Fitting a nanobody to a plasmid stabilization protein

This site asks a binder to cover hydrophobic side chains that sit among arginines and acidic residues, spread over helices and a stretch of strand. Burying the greasy parts is generally favorable, but any charge or backbone group buried with them needs a partner. The target is a plasmid stabilization protein from Phyllobacteriaceae, and the binder is a 119-residue nanobody. All structures and binding effects here are computed, not measured.

Target sequence: MKIRLTKAAIRDLREAQTHIAADSEEAARQLVLRLDRAITLPGEKPTIGRPTSEKAIREWSVPGLPFLIPYRIADDAVEIIRLFHTSRMRPPHWL

Starting nanobody: QVQLQESGGGLVQAGGSLRLSCAASGITSDFPTMAWYRQTPGKQRERIAIINFIGSTYYVDSVKGRFTISRDDAKNTMYLQMNSLIPEDTAVYYCNLINRRYRGDEQFWGRGTQVTVSS

In silico complex, binder last:
Amino acid sequence: MKIRLTKAAIRDLREAQTHIAADSEEAARQLVLRLDRAITLPGEKPTIGRPTSEKAIREWSVPGLPFLIPYRIADDAVEIIRLFHTSRMRPPHWL
Amino acid sequence: QVQLQESGGGLVQAGGSLRLSCAASGITSDFPTMAWYRQTPGKQRERIAIINFIGSTYYVDSVKGRFTISRDDAKNTMYLQMNSLIPEDTAVYYCNLINRRYRGDEQFWGRGTQVTVSS
């Protein structure tokens, strides 16, 4: 399936990149590459994430990275809603 | 299937400018990672500029400050603005698109466009 990112997901990535780049530009670049690869898995396996209380939203914990990816299937695409850092307190709703 | 078509190459005098375009079709994500490579005869292709899926850009030292990569997502088109050209920039320029896969990458290439910088 095609992969789409919401504006919020893009902001999450840019914020993560900026925070890490303050210490290391190379580490920030590598994180973004790893996340770019990671978001492809829900597109290949749309049921990989666990269901949530929000209709049609699933969550996938990225192996080896401290990120949780809420996503949904809409219009023949997988929409990446957030790239949420797991050290933060989860919001009660993704949307 | 992903297809890439370069345009904008040609002959230019040293100190001049060119703008290359790469039109992409068949893209499977909204914001693919794309790059410009160049190749001179007898050498391996060199990646000179890259724009990633969130819009961050990176350049090799030999083109920093002279070349600018950009992307128009509405047109699925990537650009390379090439300023202050020198004869050493003479090469075939290739558009590259990286289709990230969870277990490996798939790359797509354009046919290339010749840039010739005369002294």

Numbering is sequential along each chain, not an antibody scheme. Mutations are always in the binder, and each trial is compared with the parent, the best design so far.

The first trial is F31→H in CDR1, where the phenylalanine only grazes the target's I10. The mutation is worth a look, because it is predicted to improve binding, and it is kept. The histidine rests against the target's L5 and I10, although binder R101 loses a backbone hydrogen bond to target R37. A smaller, more polar ring may settle here more easily.

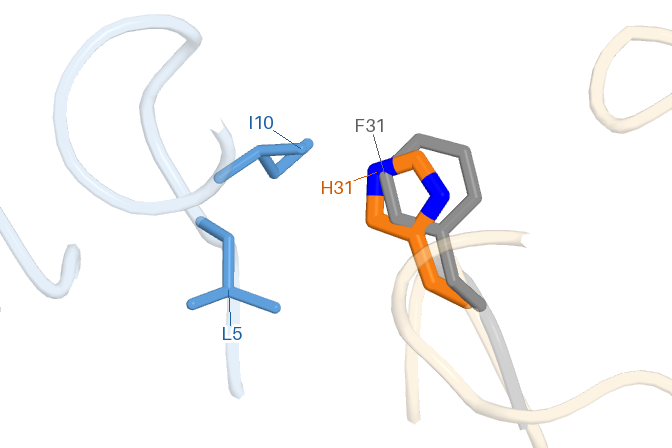
Close-up of F31→H with target L5 and I10; in these views the old side chain is gray, the new one orange and target residues blue. In every panel, a dashed line is a polar contact in that particular model; the text follows the consensus of the predictions, so the two can differ.

Next comes R100→Y in CDR3. The arginine lies against target L33 and D36 and forms a salt bridge with D36, but is also near the positive R37. The model reports improved binding, so this becomes the parent. Tyrosine packs against all of these residues, and binder H31 gains a hydrogen bond to D36. Removing the repulsion while covering R37 probably outweighs the lost salt bridge.

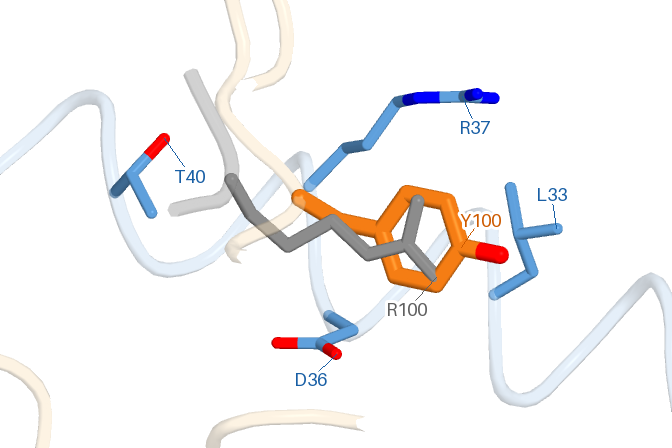
R100→Y with target L33, D36, R37 and T40.

F53→V changes a CDR2 ring that contacts target L5, L13, V32 and D36. This binder is predicted to bind more weakly than the parent and is dropped. The pose shifts, valine touches target T40 instead, and neighboring binder I54 loses its backbone hydrogen bond to target R14. Valine is likely too short to fill the hydrophobic hollow.

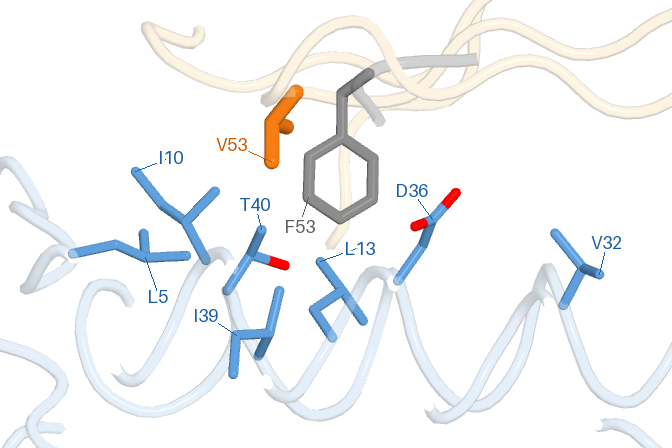
F53→V with target L5, I10, L13, V32, D36, I39 and T40.

I54→F alters that neighbor, which packs against target I10, L13, R14 and V32 besides making the backbone bond. It renders the binder less potent in the prediction and is not kept. In a shifted pose, the new ring contacts target L5, I10, L13 and I39, while binder F53 comes off L13. The adjacent rings seem to compete for the same surface.

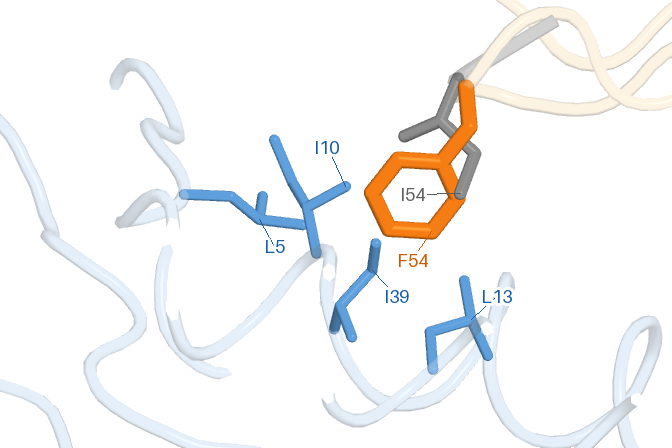
I54→F with target L5, I10, L13 and I39, the old binder laid onto the new pose.

H31→I replaces a histidine that, in the current parent, touches target I3, L5 and I39 and hydrogen-bonds to D36. The result is worth a look, because predicted binding falls sharply, and the histidine stays. Isoleucine finds no stable contact, and binder I54 loses its hold on target I10 and its bond to R14. Hydrophobicity is evidently not enough here; a flat ring with polar edges may matter more.

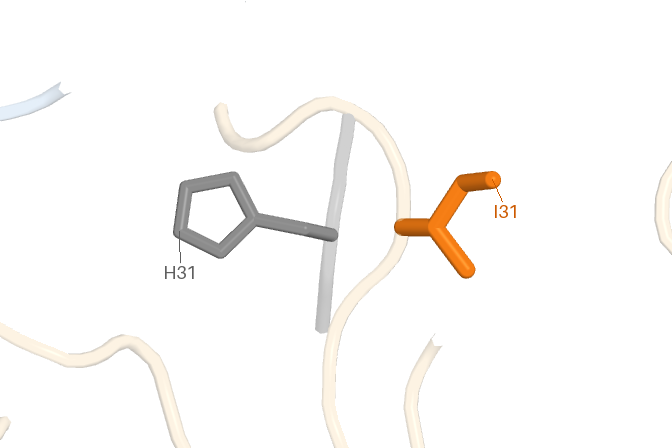
H31→I, the old binder laid onto the new pose, with no target residues drawn.

H31→I/Y100→F/R101→G combines that mutation with CDR3 changes. Y100 covers target L33, D36 and R37, while R101 only brushes R37, T40 and E44. The model gives much weaker binding, and the set is discarded. I31 touches target T40, F100 keeps the tyrosine's contacts and adds T40, and G101 makes little contact. Binder Y102 loses its backbone bonds to R37 and T40. Since H31→I is so costly alone, this says little about the other mutations.

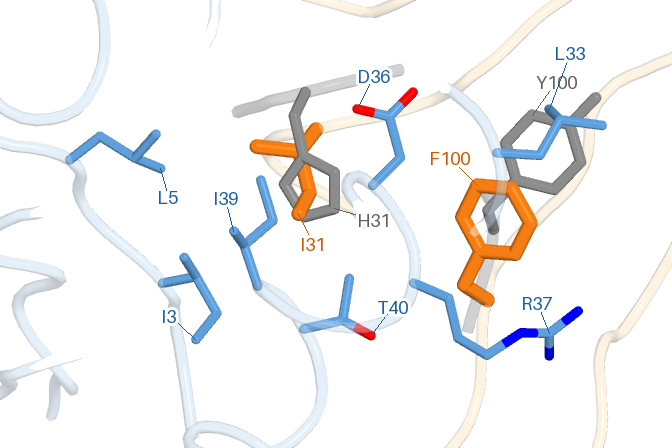
Y100→F and H31→I with target I3, L5, L33, D36, R37, I39 and T40.

The next trial is D30→S/Y102→W/R103→K. D30 skims target K2, I3 and R4, and R103 skims E44. Y102 makes those backbone bonds and rests on target L41 and W60. This binder is expected to bind far more weakly than the parent, so it is dropped. S30 pairs its backbone with target I3, W102 keeps much of the tyrosine's packing but loses the R37 bond, and K103 has no lasting contact. Binder H31 also loses its bond to target D36. These contacts do not clearly explain so large a loss.

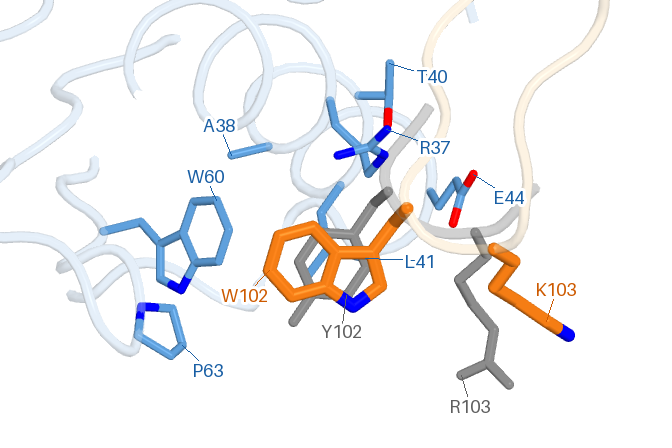
Y102→W and R103→K with target R37, A38, T40, L41, E44, W60 and P63.

N52→L/Y58→R/Y102→H changes that same tyrosine along with two CDR2 residues. N52 lightly touches target Q17 and V32, and Y58 leans on R29. The combination makes the binder less potent in the model and is rejected. The pose moves, putting L52 against target D36, R58 against V32, and H102 against E44 and K45, with hydrogen bonding to E44. Leucine beside a carboxylate, or arginine near the target's R29, could be unfavorable, but neither is tested alone.

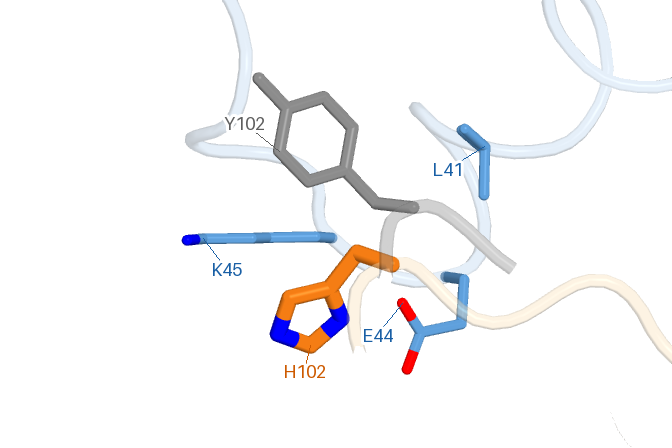
Y102→H with target L41, E44 and K45, the old binder laid onto the new pose.

Y102→F removes only the hydroxyl from the residue sitting on target L41 and W60. It is worth a look, because it leaves predicted binding about where it was; the parent is retained. The pose shifts and the ring moves to target K45 and I48, while binder D30 and H31 gain contacts at the target's N-terminal end. The tyrosine's particular contacts appear to be replaceable.

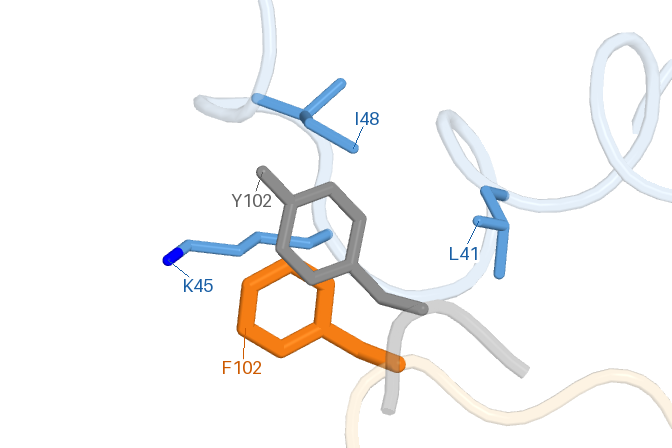
Y102→F with target L41, K45 and I48, the old binder laid onto the new pose.

D30→N/N52→D/S56→G changes two lightly engaged residues, D30 beside target K2, I3 and R4 and N52 beside Q17 and V32, plus a serine that hydrogen-bonds to Q17. The model reports improved binding, and all three are carried forward. N30 pairs backbone to backbone with target I3, packs against R4 and hydrogen-bonds to the backbone of L5. Binder T28 also pairs with I3, H31 trades its bond to target D36 for packing on I10, and binder T33 bonds to D36. D52 rests on target V32, and G56 only grazes R14. Docking CDR1 along the strand is a plausible source of the gain, though this trial cannot apportion credit.

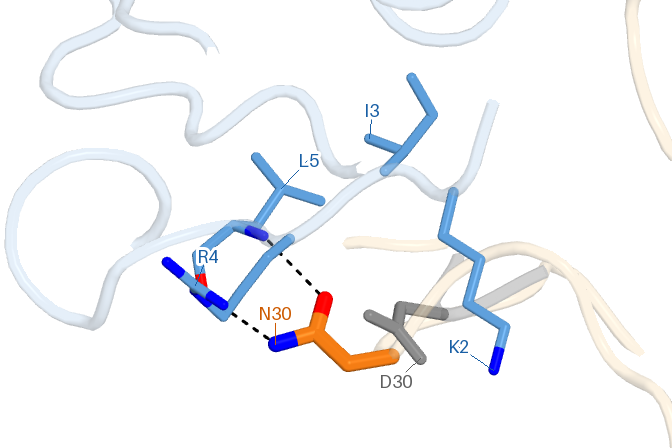
D30→N with target K2, I3, R4 and L5.

I54→L/G55→E/Y100→P involves the isoleucine on target I10, L13, R14 and V32, a glycine just touching R14, and the tyrosine over L33, D36 and R37. This binder is predicted to bind far more weakly than the parent and is discarded. The model cannot place it reliably, so there are no new contacts to read. Replacing glycine or introducing proline can distort a loop, but the cause is unresolved.

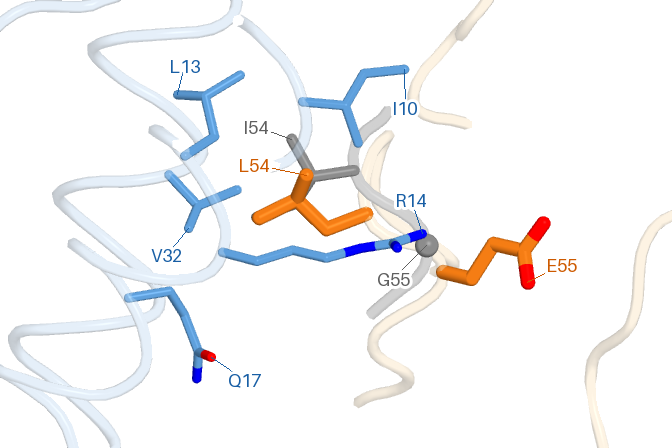
I54→L and G55→E with target I10, L13, R14, Q17 and V32.

N30→D/H31→F/Y100→R restores three starting residues. In the parent, N30 holds the target's strand, H31 touches its L5 and I10, and Y100 covers its L33, D36 and R37. The reversal renders the binder much less potent in the prediction and is not kept. Again no trustworthy pose emerges. D52 and G56, the only remaining changes from the start, apparently cannot support the interface themselves.

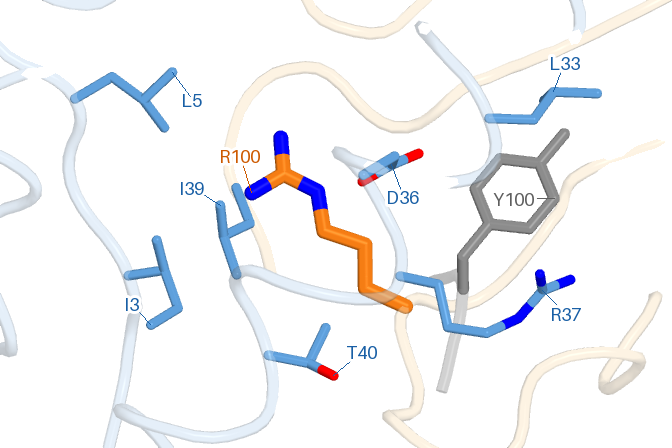
Y100→R with target I3, L5, L33, D36, R37, I39 and T40.

Y58→H swaps the CDR2 ring that leans on target R29. It is worth a look, because predicted binding hardly moves, and the parent stands. Histidine leans on R29 too, suggesting that this contact does not need a tyrosine.

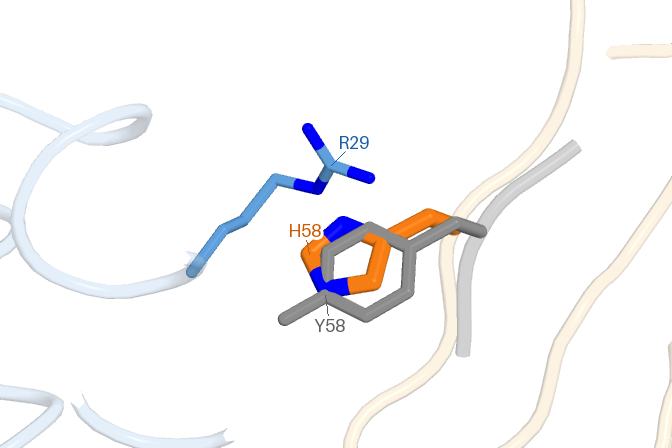
Y58→H with target R29.

N30→D, now alone, changes the asparagine engaged with target I3, R4 and L5. The model gives much weaker binding, so asparagine stays. Aspartate merely brushes target K2 and I3, and the hydrogen bonds from this position are gone. Asparagine's amide can donate to a backbone carbonyl, whereas a carboxylate cannot and is costly to bury. That likely explains the loss despite the target's positive K2 and R4 nearby, and it shows that N30 matters in its own right.

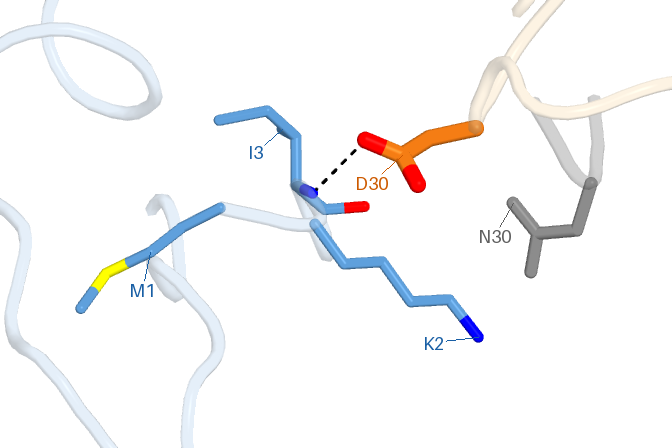
N30→D with target M1, K2 and I3, the old binder laid onto the new pose.

H31→W enlarges the ring resting on target L5 and I10. This binder is predicted to bind more weakly than the parent and is dropped. Tryptophan makes no steady contact, and binder T28 and N30 both lose their backbone pairing with target I3. The bulk probably keeps CDR1 from lying along the strand.

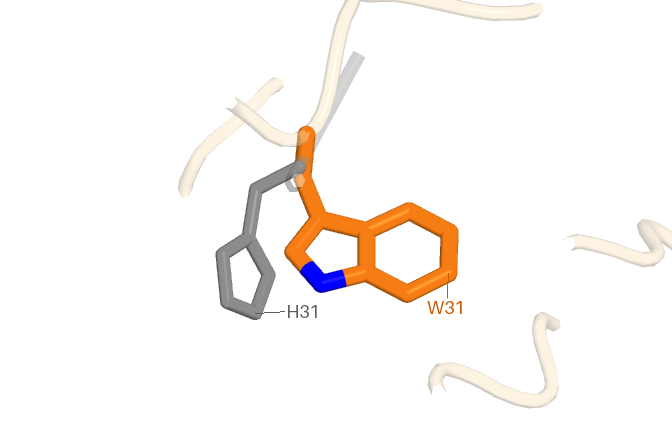
H31→W, the old binder laid onto the new pose, with no target residues drawn.

Y58→E puts an acid in place of the ring against target R29. It leaves the binder about equally potent in the model and is not adopted. Glutamate keeps the packing and adds a salt bridge to R29, which may only repay the cost of stripping water from the charges.

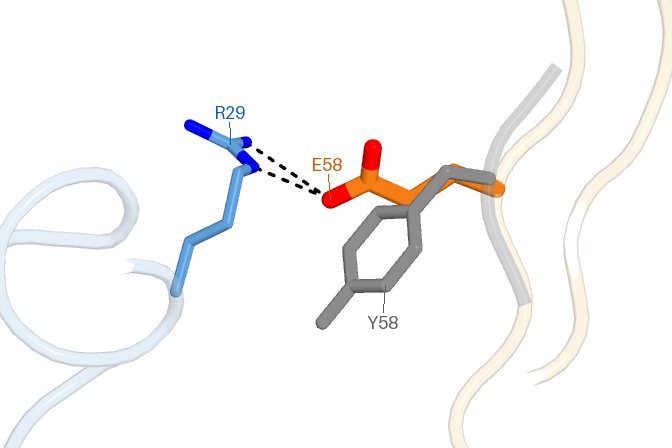
Y58→E with target R29.

The best design overall carries D30→N/F31→H/N52→D/S56→G/R100→Y. It is predicted to bind far better than the starting nanobody, with a confidently modelled interface.

Final sequence: QVQLQESGGGLVQAGGSLRLSCAASGITSNHPTMAWYRQTPGKQRERIAIIDFIGGTYYVDSVKGRFTISRDDAKNTMYLQMNSLIPEDTAVYYCNLINYRYRGDEQFWGRGTQVTVSS

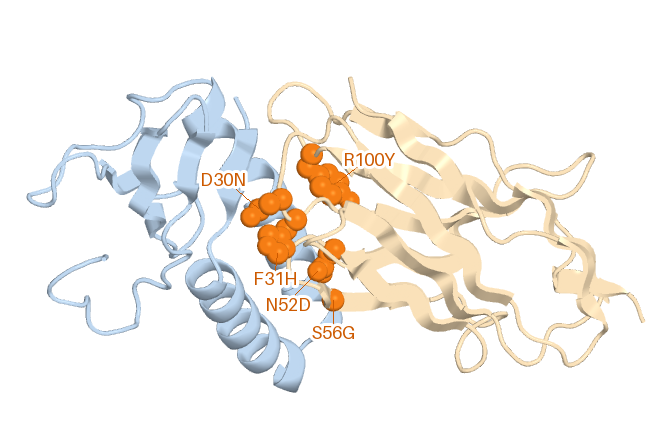
The whole final complex, with the target pale blue, the binder pale orange and side chains that differ from the start as orange spheres.

The predictions favor a binder whose CDR1 lies along the target's I3 to L5, with backbone pairing from positions 28 and 30. Position 30 does best with the neutral amide of asparagine, and 31 with histidine's compact polar ring, which beats phenylalanine, isoleucine and tryptophan. In CDR2, they favor a large aromatic at 53 to fill the hollow around target L5, L13, V32 and I39, beside a branched aliphatic at 54 against I10, L13 and R14. In CDR3, they favor an uncharged ring such as tyrosine at 100, over target L33, D36 and R37.

The final model also pairs binder T33 with target D36, R101 with E44 and D105 with R37, though none is tested alone. Position 58 tolerates histidine or glutamate, and 102 tolerates phenylalanine. What the predictions disfavor is an acid at 30, extra bulk at 31 or 54, shrinking 53, and a positive charge at 100 beside the target's R37.